# Designing an antibody Fv against a DUF2190 family protein

The target, a DUF2190 family protein: MAINVSYGKGEHIALIADKKYESGKPVRIGAIAGVAMTTAEQGQKVTIWRNGSYRLPVKETVQAGAIVKLGTDGMLTTGAGKIWGVALQTSASAGATIEVAPVGVAFD

The starting Fv, with heavy (HC) and light (LC) chains each numbered sequentially: VH: EVQLQESGPSLVKPSQTLSLTCSVTGDSITRNIWNWIRKFPGNKLEYMGYIFSSGSIKYNPSLKSRISITRDTSKNQYYLQLNSVTTEDTATYYCARIPQGIGLDYWGQGTTLTVSS VL: DVLMTQTPLSLPVSLGDQASISCRSSQSLELIPGENELEWYLQKPGQSPKLLIYKASNRYSGVPDRFSGSGSGTDFTLKISRVEAEDLGVYYCFQDLKFPFTFGAGTKLELK

Predicted complex (target, then binder):
Amino acid sequence: MAINVSYGKGEHIALIADKKYESGKPVRIGAIAGVAMTTAEQGQKVTIWRNGSYRLPVKETVQAGAIVKLGTDGMLTTGAGKIWGVALQTSASAGATIEVAPVGVAFD
Amino acid sequence: EVQLQESGPSLVKPSQTLSLTCSVTGDSITRNIWNWIRKFPGNKLEYMGYIFSSGSIKYNPSLKSRISITRDTSKNQYYLQLNSVTTEDTATYYCARIPQGIGLDYWGQGTTLTVSS
Amino acid sequence: DVLMTQTPLSLPVSLGDQASISCRSSQSLELIPGENELEWYLQKPGQSPKLLIYKASNRYSGVPDRFSGSGSGTDFTLKISRVEAEDLGVYYCFQDLKFPFTFGAGTKLELK
Repeated sequence: MAINVSYGKGEHIALIADKKYESGKPVRIGAIAGVAMTTAEQGQKVTIWRNGSYRLPVKETVQAGAIVKLGTDGMLTTGAGKIWGVALQTSASAGATIEVAPVGVAFD
Repeated sequence: EVQLQESGPSLVKPSQTLSLTCSVTGDSITRNIWNWIRKFPGNKLEYMGYIFSSGSIKYNPSLKSRISITRDTSKNQYYLQLNSVTTEDTATYYCARIPQGIGLDYWGQGTTLTVSS
Repeated sequence: DVLMTQTPLSLPVSLGDQASISCRSSQSLELIPGENELEWYLQKPGQSPKLLIYKASNRYSGVPDRFSGSGSGTDFTLKISRVEAEDLGVYYCFQDLKFPFTFGAGTKLELK
């Protein structure tokens, strides 16, 4: 293992929160896309899981493999928003909680 | 190479407003976190506040309504305004950068402000 | 606010000595097990502060390996294995876990 590694698998990162984030919610801070591990107020560091998969609601129906974005309302959507990750399940209805995965780092 | 440079007056009278500029080269102020810190006589450091890459700001509550941090992304500059200064605001003022995951890695040279009649 | 208490406030040394500086925080700086949001800075006379250590134990780029940081929770230590003349100045610990971010009062490392 390289001696400059802080986290061996790189599954999470601590970032200074630019606004309040609630534990378990999807987040996009700069290019980092993930899920807040902790609730943090603006200016506190929040731990963000940027790998793995999570059960989260998506506003629209989606097919497995579809790109999902984070809207300004804090919800995952196929509509307007910043790239966040992908659906890992096809949803049965709008608003369904399904398995999703963040990209970790988004380029948009 | 990232460089930060403070500029502004070296002397301000009590009750006036201090205004400082931080000029940044080698990085964009639309990335990272941009901070103001001051050092009092006697070597005490105080963190004053930041402007985030997104433009979000936060101020030390000790400075409350007296402090304002703004930026001009077209000039790659960010600014400190401190209202109603007193002699207790006499300090060396630094601008500094926080790249997420590290700390205050680049600082300006500092500018000494004296508040005096 | 998170209070940062440094000891000693003044540390007289001879060149070549080992130096050890303590920082205690009023609240845990451990964000998750094994990660502590504590930094060390050195300010030499006439210069701006320079980052030495971040996340309690990681040396910043270009910092000599005679500097090492350790500790967790509320208790942290900066060690200099062999003090050189260029190491003299004021050392500060700093937390950036909880706003407002706060510095310790400083430890002046000076020749006997």

All structures and binding effects described here were computed, and none was measured.

## 1. LC P33→E

LC P33, in CDR-L1, had no lasting contact with the target. Replacing it with glutamate left predicted binding essentially unchanged, and the starting Fv remained the baseline. The new side chain only grazed target H12, probably too lightly to matter.

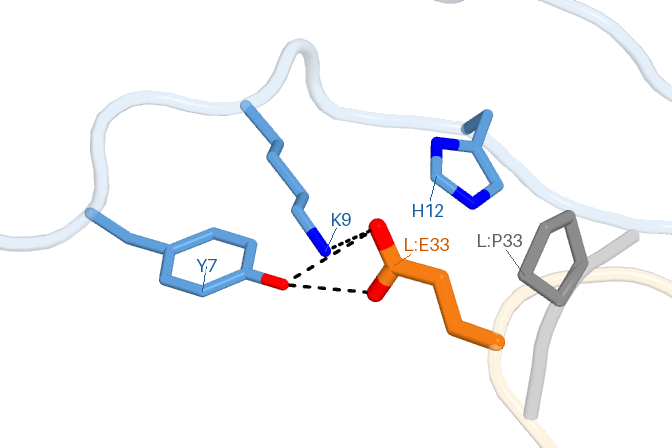
LC P33→E near target Y7, K9 and H12, with the old side chain in gray, the new one in orange and target residues in blue. Throughout, dashed lines are the polar contacts of just the one model drawn; the discussion ignores those that don't recur across predictions.

## 2. HC F52→H

HC F52, in CDR-H2, lay against target I16, A17, D18 and I29. The calculation had no real preference between it and histidine, so the baseline stood.

HC H52 hydrogen-bonded to the backbone of target I16 and rested against D18. HC S54 also bonded to target D18, and HC Y50 met I16. However, HC Y50 and K58 lost their hydrogen bonds to target Q42, and HC Q100 its packing with I16. Gains and losses apparently canceled.

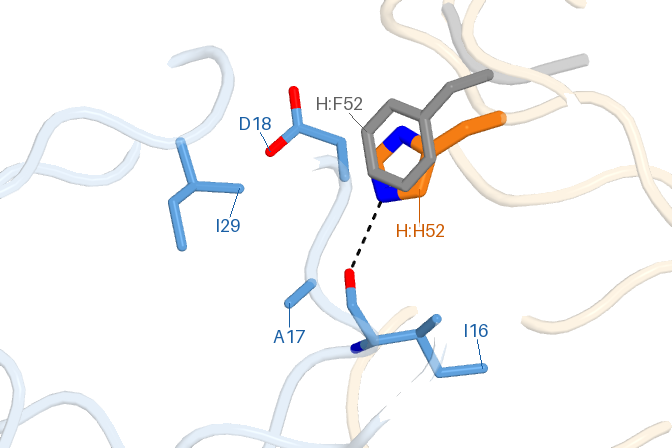
HC F52→H beside target I16, A17, D18 and I29.

## 3. HC K58→L + LC I32→V

HC K58, in CDR-H2, lay along target Q42 and hydrogen-bonded to its backbone. LC I32, in CDR-L1, touched target Y7, H12 and T47. The double mutant was a better predicted binder and became the baseline.

HC L58 still leaned on target Q42, although the hydrogen bonds to it from both this position and HC Y50 were gone. LC V32 kept target H12 and T47 but not Y7. Lost contacts hardly explain an improvement. Leucine may cover the glutamine with less cost in flexibility and desolvation than lysine, but either mutation could have been responsible.

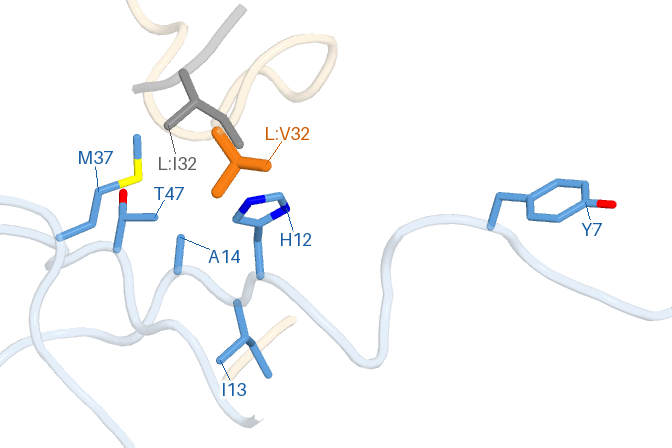
LC I32→V among target Y7, H12, I13, A14, M37 and T47.

## 4. HC F52→H + HC P99→K + LC E35→T

HC F52 now touched target I16, D18 and I29. Neither HC P99, in CDR-H3, nor LC E35, in CDR-L1, held a persistent contact in this baseline. The combination was computed to be favorable, and all three mutations were carried forward.

Histidine again bonded to the backbone of target I16, with HC S54 engaging D18 and HC Y50 meeting I16. HC I57 lost its backbone bond to target Q42, and LC V32 left H12. HC K99 and LC T35 stayed out of contact, so any contribution from them was presumably indirect, through loop shape or overall charge.

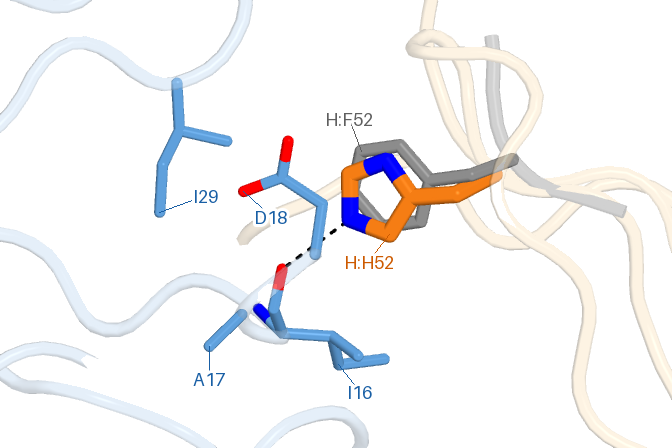
HC F52→H with target I16, A17, D18 and I29.

## 5. HC S56→G + LC L97→F

HC S56, in CDR-H2, hydrogen-bonded to the backbone of target D18, while LC L97, in CDR-L3, paired backbone to backbone with target K45. This design was a poorer predicted binder and was dropped.

LC F97 preserved the pairing, but HC G56 lost the bond to target D18 and only brushed Q42. Glycine may have loosened CDR-H2, or the phenyl ring may have fitted poorly.

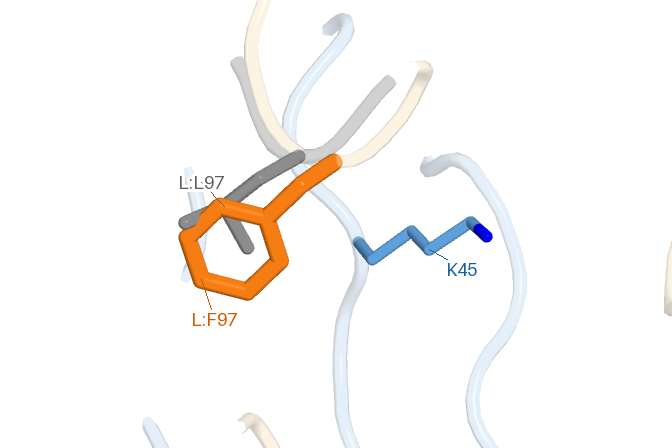
LC L97→F next to target K45.

## 6. HC S56→D

Here the serine that bonded to the backbone of target D18 was changed alone. Aspartate was computed to be neutral, and the baseline kept serine.

The hydrogen bond disappeared, and HC D56 put a negative charge near that of target D18. That this cost so little suggests the bond was dispensable, at least with another small polar residue in place.

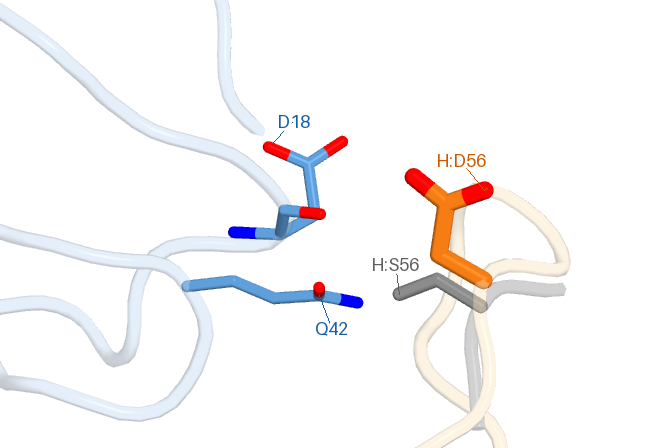
HC S56→D near target D18 and Q42.

## 7. LC L31→I + LC D96→W

LC L31, in CDR-L1, touched target A14 and K45, and LC D96, in CDR-L3, formed a salt bridge with that same lysine. The calculation disfavored the pair, leaving the baseline in place.

LC W96 lay against target I16 and K45, and LC L97 also closed in on K45. But the salt bridge was gone, LC I31 missed target A14, and HC I98 lost I16. Surrounding a lysine with hydrophobic groups while removing a countercharge is a plausible cause, though neither mutation was tested alone.

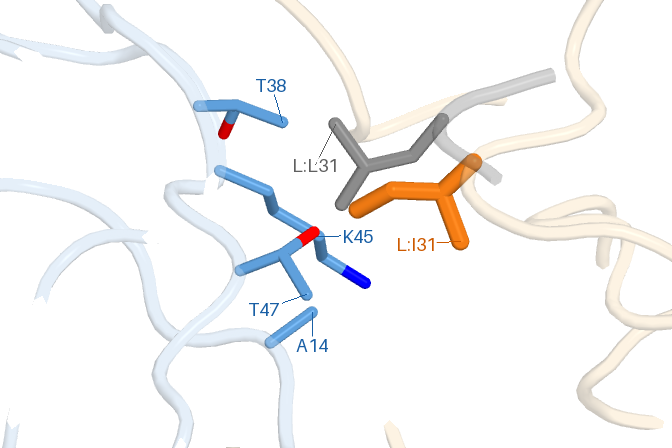
LC L31→I beside target A14, T38, K45 and T47.

## 8. HC H52→F

HC H52 bonded to the backbone of target I16 and touched I16 and D18. Restoring phenylalanine made no appreciable difference to predicted binding, and histidine stayed.

The ring regained target I29, HC I57 its bond to Q42, and LC V32 its contact with H12. The contacts that HC Y50 and S54 had gained with histidine vanished. The two rings thus seemed interchangeable, which points to HC P99→K, LC E35→T or both as the source of the gain in design 4.

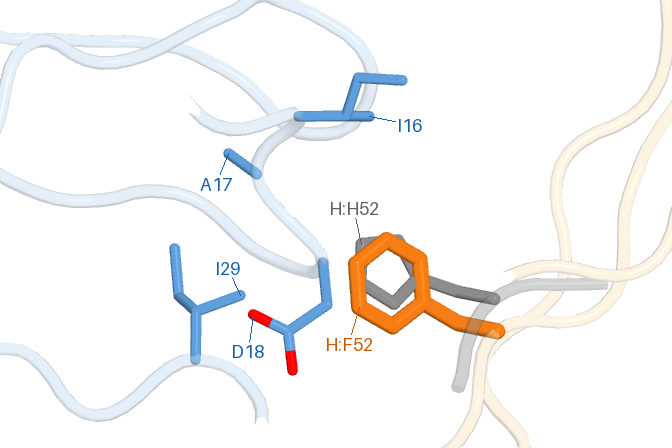
HC H52→F against target I16, A17, D18 and I29.

## 9. HC H52→G + HC Q100→Y

HC H52 and HC Q100, the latter in CDR-H3, each touched target I16 and hydrogen-bonded to its backbone. HC Q100 also covered target L15. Replacing both was computed to be strongly unfavorable, and the design was discarded.

No reliable complex emerged, so new contacts could not be read. Removing both side chains that recognized this stretch of backbone may have left the strand unanchored.

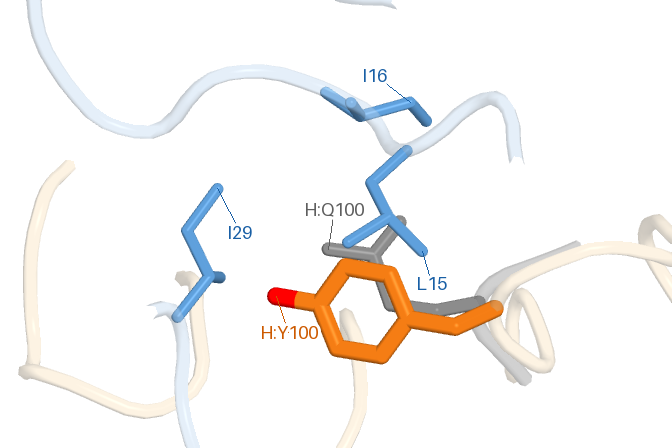
HC Q100→Y with target L15, I16 and I29.

## 10. HC L58→P

HC L58 rested against target Q42. Proline here made a much poorer predicted binder and was not kept.

The calculation could not place the Fv with any certainty. Proline lacks an amide hydrogen and restricts the backbone, so it probably distorted the strand leaving CDR-H2.

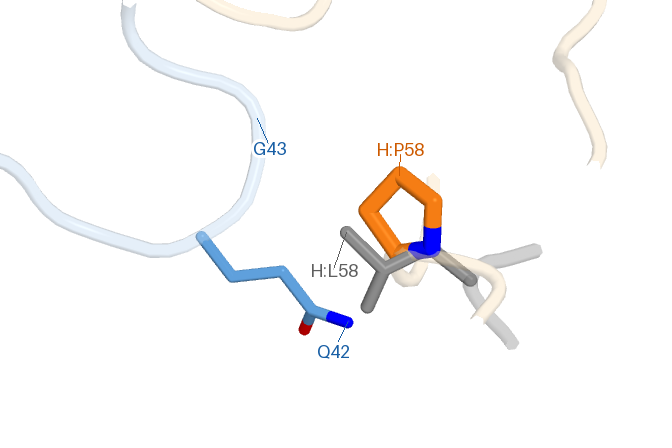
HC L58→P near target Q42 and G43.

## 11. HC S56→G + LC E37→M

HC S56 bonded to the backbone of target D18, and LC E37, in CDR-L1, lay against target K45 in a salt bridge. The calculation strongly disfavored this design, and the baseline held.

The docking was too uncertain to interpret. Methionine cannot balance a lysine's charge, so the result fits design 7 in suggesting that target K45 needs its acidic partners. HC S56→G had also appeared in a disfavored pair, however, and may share the blame.

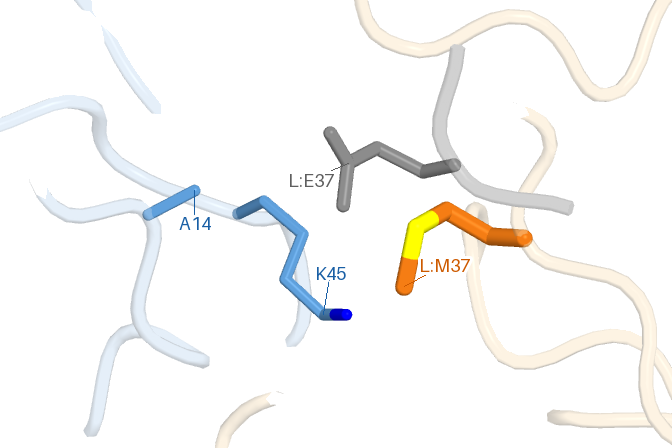
LC E37→M beside target A14 and K45.

## 12. HC L58→I

The leucine lying against target Q42 was exchanged for its isomer. This was computed to be unfavorable, and leucine was retained.

HC I58 still touched target Q42, and HC I57 even recovered its backbone bond there, so the contacts do not explain the loss. Branching closer to the backbone may suit this site less well.

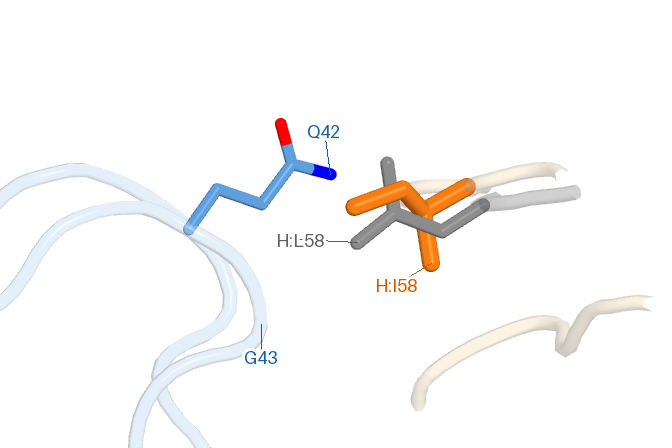
HC L58→I near target Q42 and G43.

## 13. HC I98→M + HC Q100→M + LC F99→Y

In CDR-H3, HC I98 touched target I16, while HC Q100 covered L15 and I16 and bonded to the I16 backbone. LC F99, in CDR-L3, lay against target G43 and paired with its backbone. The triple mutant was a far poorer predicted binder and was set aside.

HC M98 kept target I16, but HC M100 reached only L15, having no amide for the hydrogen bond. LC Y99 touched target G43 without the backbone pairing. LC L31 also lost target A14, though HC I57 regained Q42. The missing bonds to the target's backbone seem the likeliest cause, but the mutations cannot be separated.

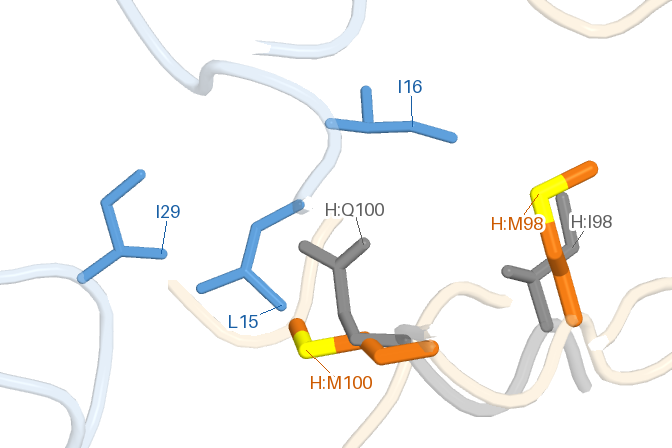
HC Q100→M and HC I98→M with target L15, I16 and I29.

## 14. LC P33→E

LC P33 still made no lasting contact, now in a loop carrying LC V32 and T35. Glutamate was favored by the calculation, and this design became the baseline.

LC E33 settled against target H12 and T47 and hydrogen-bonded to T47. HC I57 regained its bond to target Q42, while LC L31 drew back from A14. The same mutation had been neutral in design 1. The intervening changes, perhaps those in CDR-L1 itself, probably let the carboxylate reach the threonine.

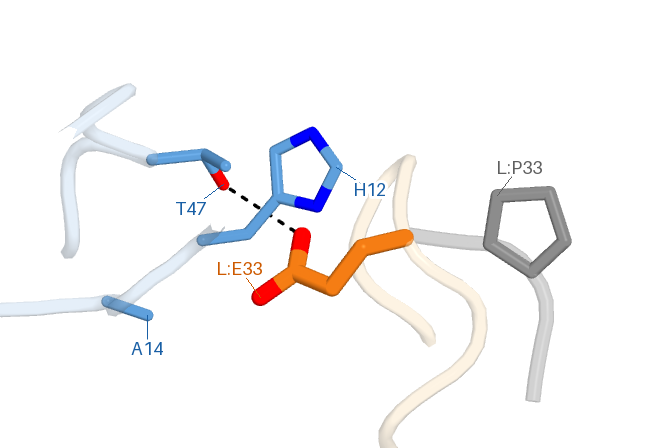
LC P33→E with target H12, A14 and T47, the old binder laid onto the new pose.

## 15. HC H52→A + LC L31→I + LC L97→M

HC H52 held target I16 and D18, LC L31 only skimmed target A14, K45 and T47, and LC L97 paired with the K45 backbone. Together the mutations were computed to be highly unfavorable, and none was kept.

LC I31 sat more firmly against target A14 and K45, and LC M97 kept the pairing. HC A52, however, fell out of contact, and HC S54 lost its packing with target D18. As in design 9, losing the ring at HC position 52 was a likely cause, although not an isolated one.

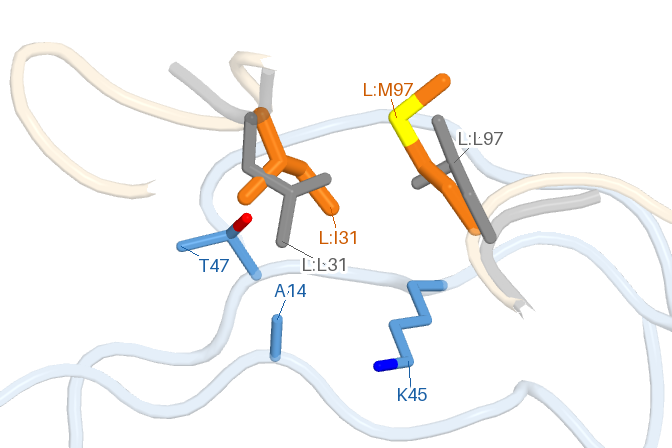
LC L31→I and LC L97→M near target A14, K45 and T47.

## 16. HC S54→G + HC S56→I + HC G101→K

The two CDR-H2 serines both hydrogen-bonded to target D18, whereas HC G101, in CDR-H3, had no regular contact. This design was heavily disfavored by the calculation, so the baseline was unchanged.

It yielded no trustworthy binding mode. Target D18 may have suffered from losing both hydroxyl partners, or the larger side chains may have crowded their loops.

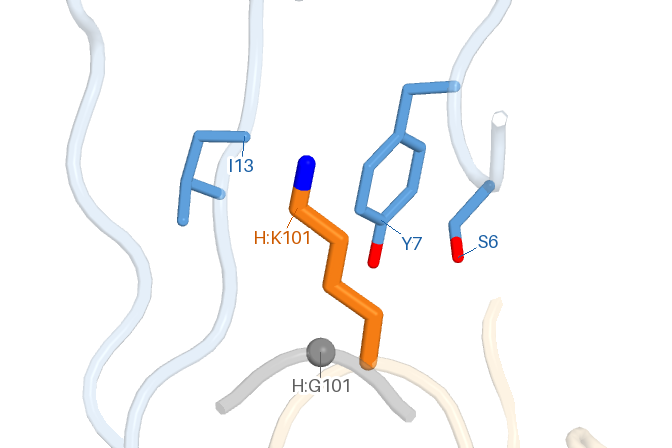
HC G101→K with target S6, Y7 and I13.

## 17. HC I57→M

HC I57, in CDR-H2, bonded to target Q42 through its own backbone. Methionine was an equally good predicted binder, near enough, and isoleucine stayed. The bond persisted, as expected for an interaction that does not use the side chain.

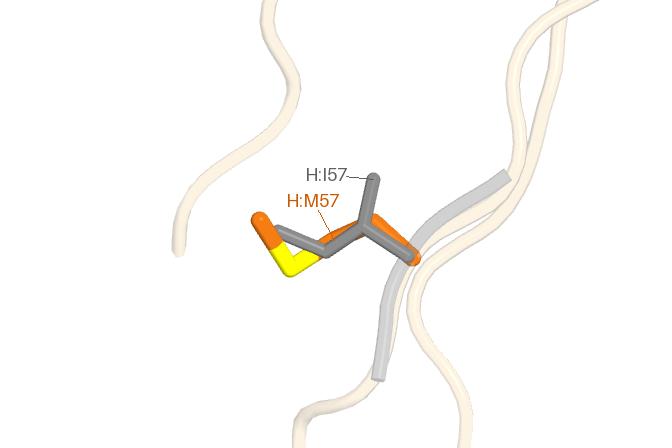
HC I57→M, with no target residue close enough to be drawn.

## 18. HC S56→W

The serine bonding to the backbone of target D18 was replaced by tryptophan. The result was a much poorer predicted binder and was not adopted.

HC W56 lost the bond and made only glancing contact with target D18 and Q42. Since aspartate had given up that bond without penalty, the bulk of the indole was probably the problem.

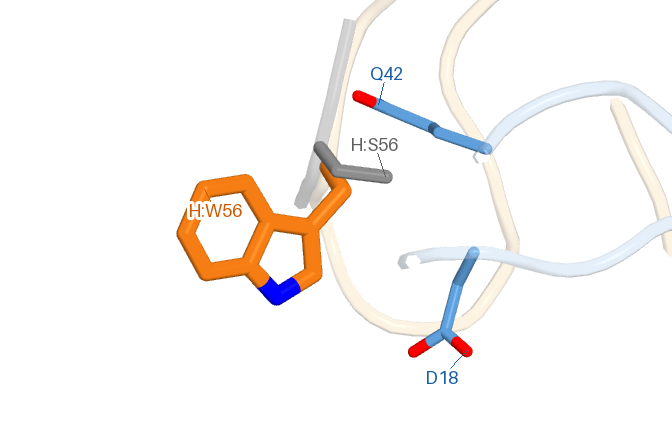
HC S56→W near target D18 and Q42.

## What the predictions favor

Design 14 was the best overall, carrying HC F52→H + HC K58→L + HC P99→K + LC I32→V + LC P33→E + LC E35→T. It was a far better predicted binder than the starting Fv, though its interface was modeled with only moderate confidence.

Its sequences: VH: EVQLQESGPSLVKPSQTLSLTCSVTGDSITRNIWNWIRKFPGNKLEYMGYIHSSGSILYNPSLKSRISITRDTSKNQYYLQLNSVTTEDTATYYCARIKQGIGLDYWGQGTTLTVSS VL: DVLMTQTPLSLPVSLGDQASISCRSSQSLELVEGTNELEWYLQKPGQSPKLLIYKASNRYSGVPDRFSGSGSGTDFTLKISRVEAEDLGVYYCFQDLKFPFTFGAGTKLELK

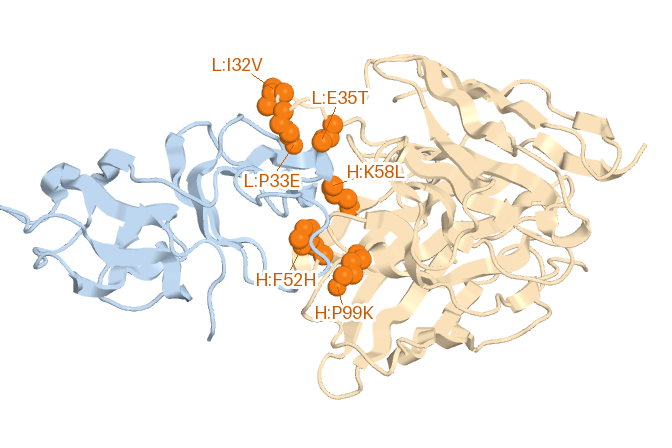
The whole final complex, with the target in pale blue, the binder in pale orange and side chains that differ from the start as orange spheres.

The predictions favor a binder that surrounds target I16 with hydrophobic side chains, here HC I33, Y50 and I98 and LC F101, while hydrogen-bonding to its backbone, as HC Q100 did. HC position 52 appears to need a ring, with histidine and phenylalanine serving equally. Near target D18, small polar residues suited HC positions 54 and 56, and against target Q42, leucine at HC position 58 was preferred to isoleucine or proline.

On the light-chain side, the favored designs kept LC E37 and D96 as countercharges for target K45, along with backbone pairing from LC L97 and F99 to target K45 and G43. Glutamate at LC position 33 helped once it could bond to target T47.

The changes to avoid are bulk at HC position 56 and proline at HC position 58. Less certainly, since they were tried only in combinations, the predictions also argue against shrinking HC position 52, replacing the amide of HC Q100, or removing either acidic partner of target K45.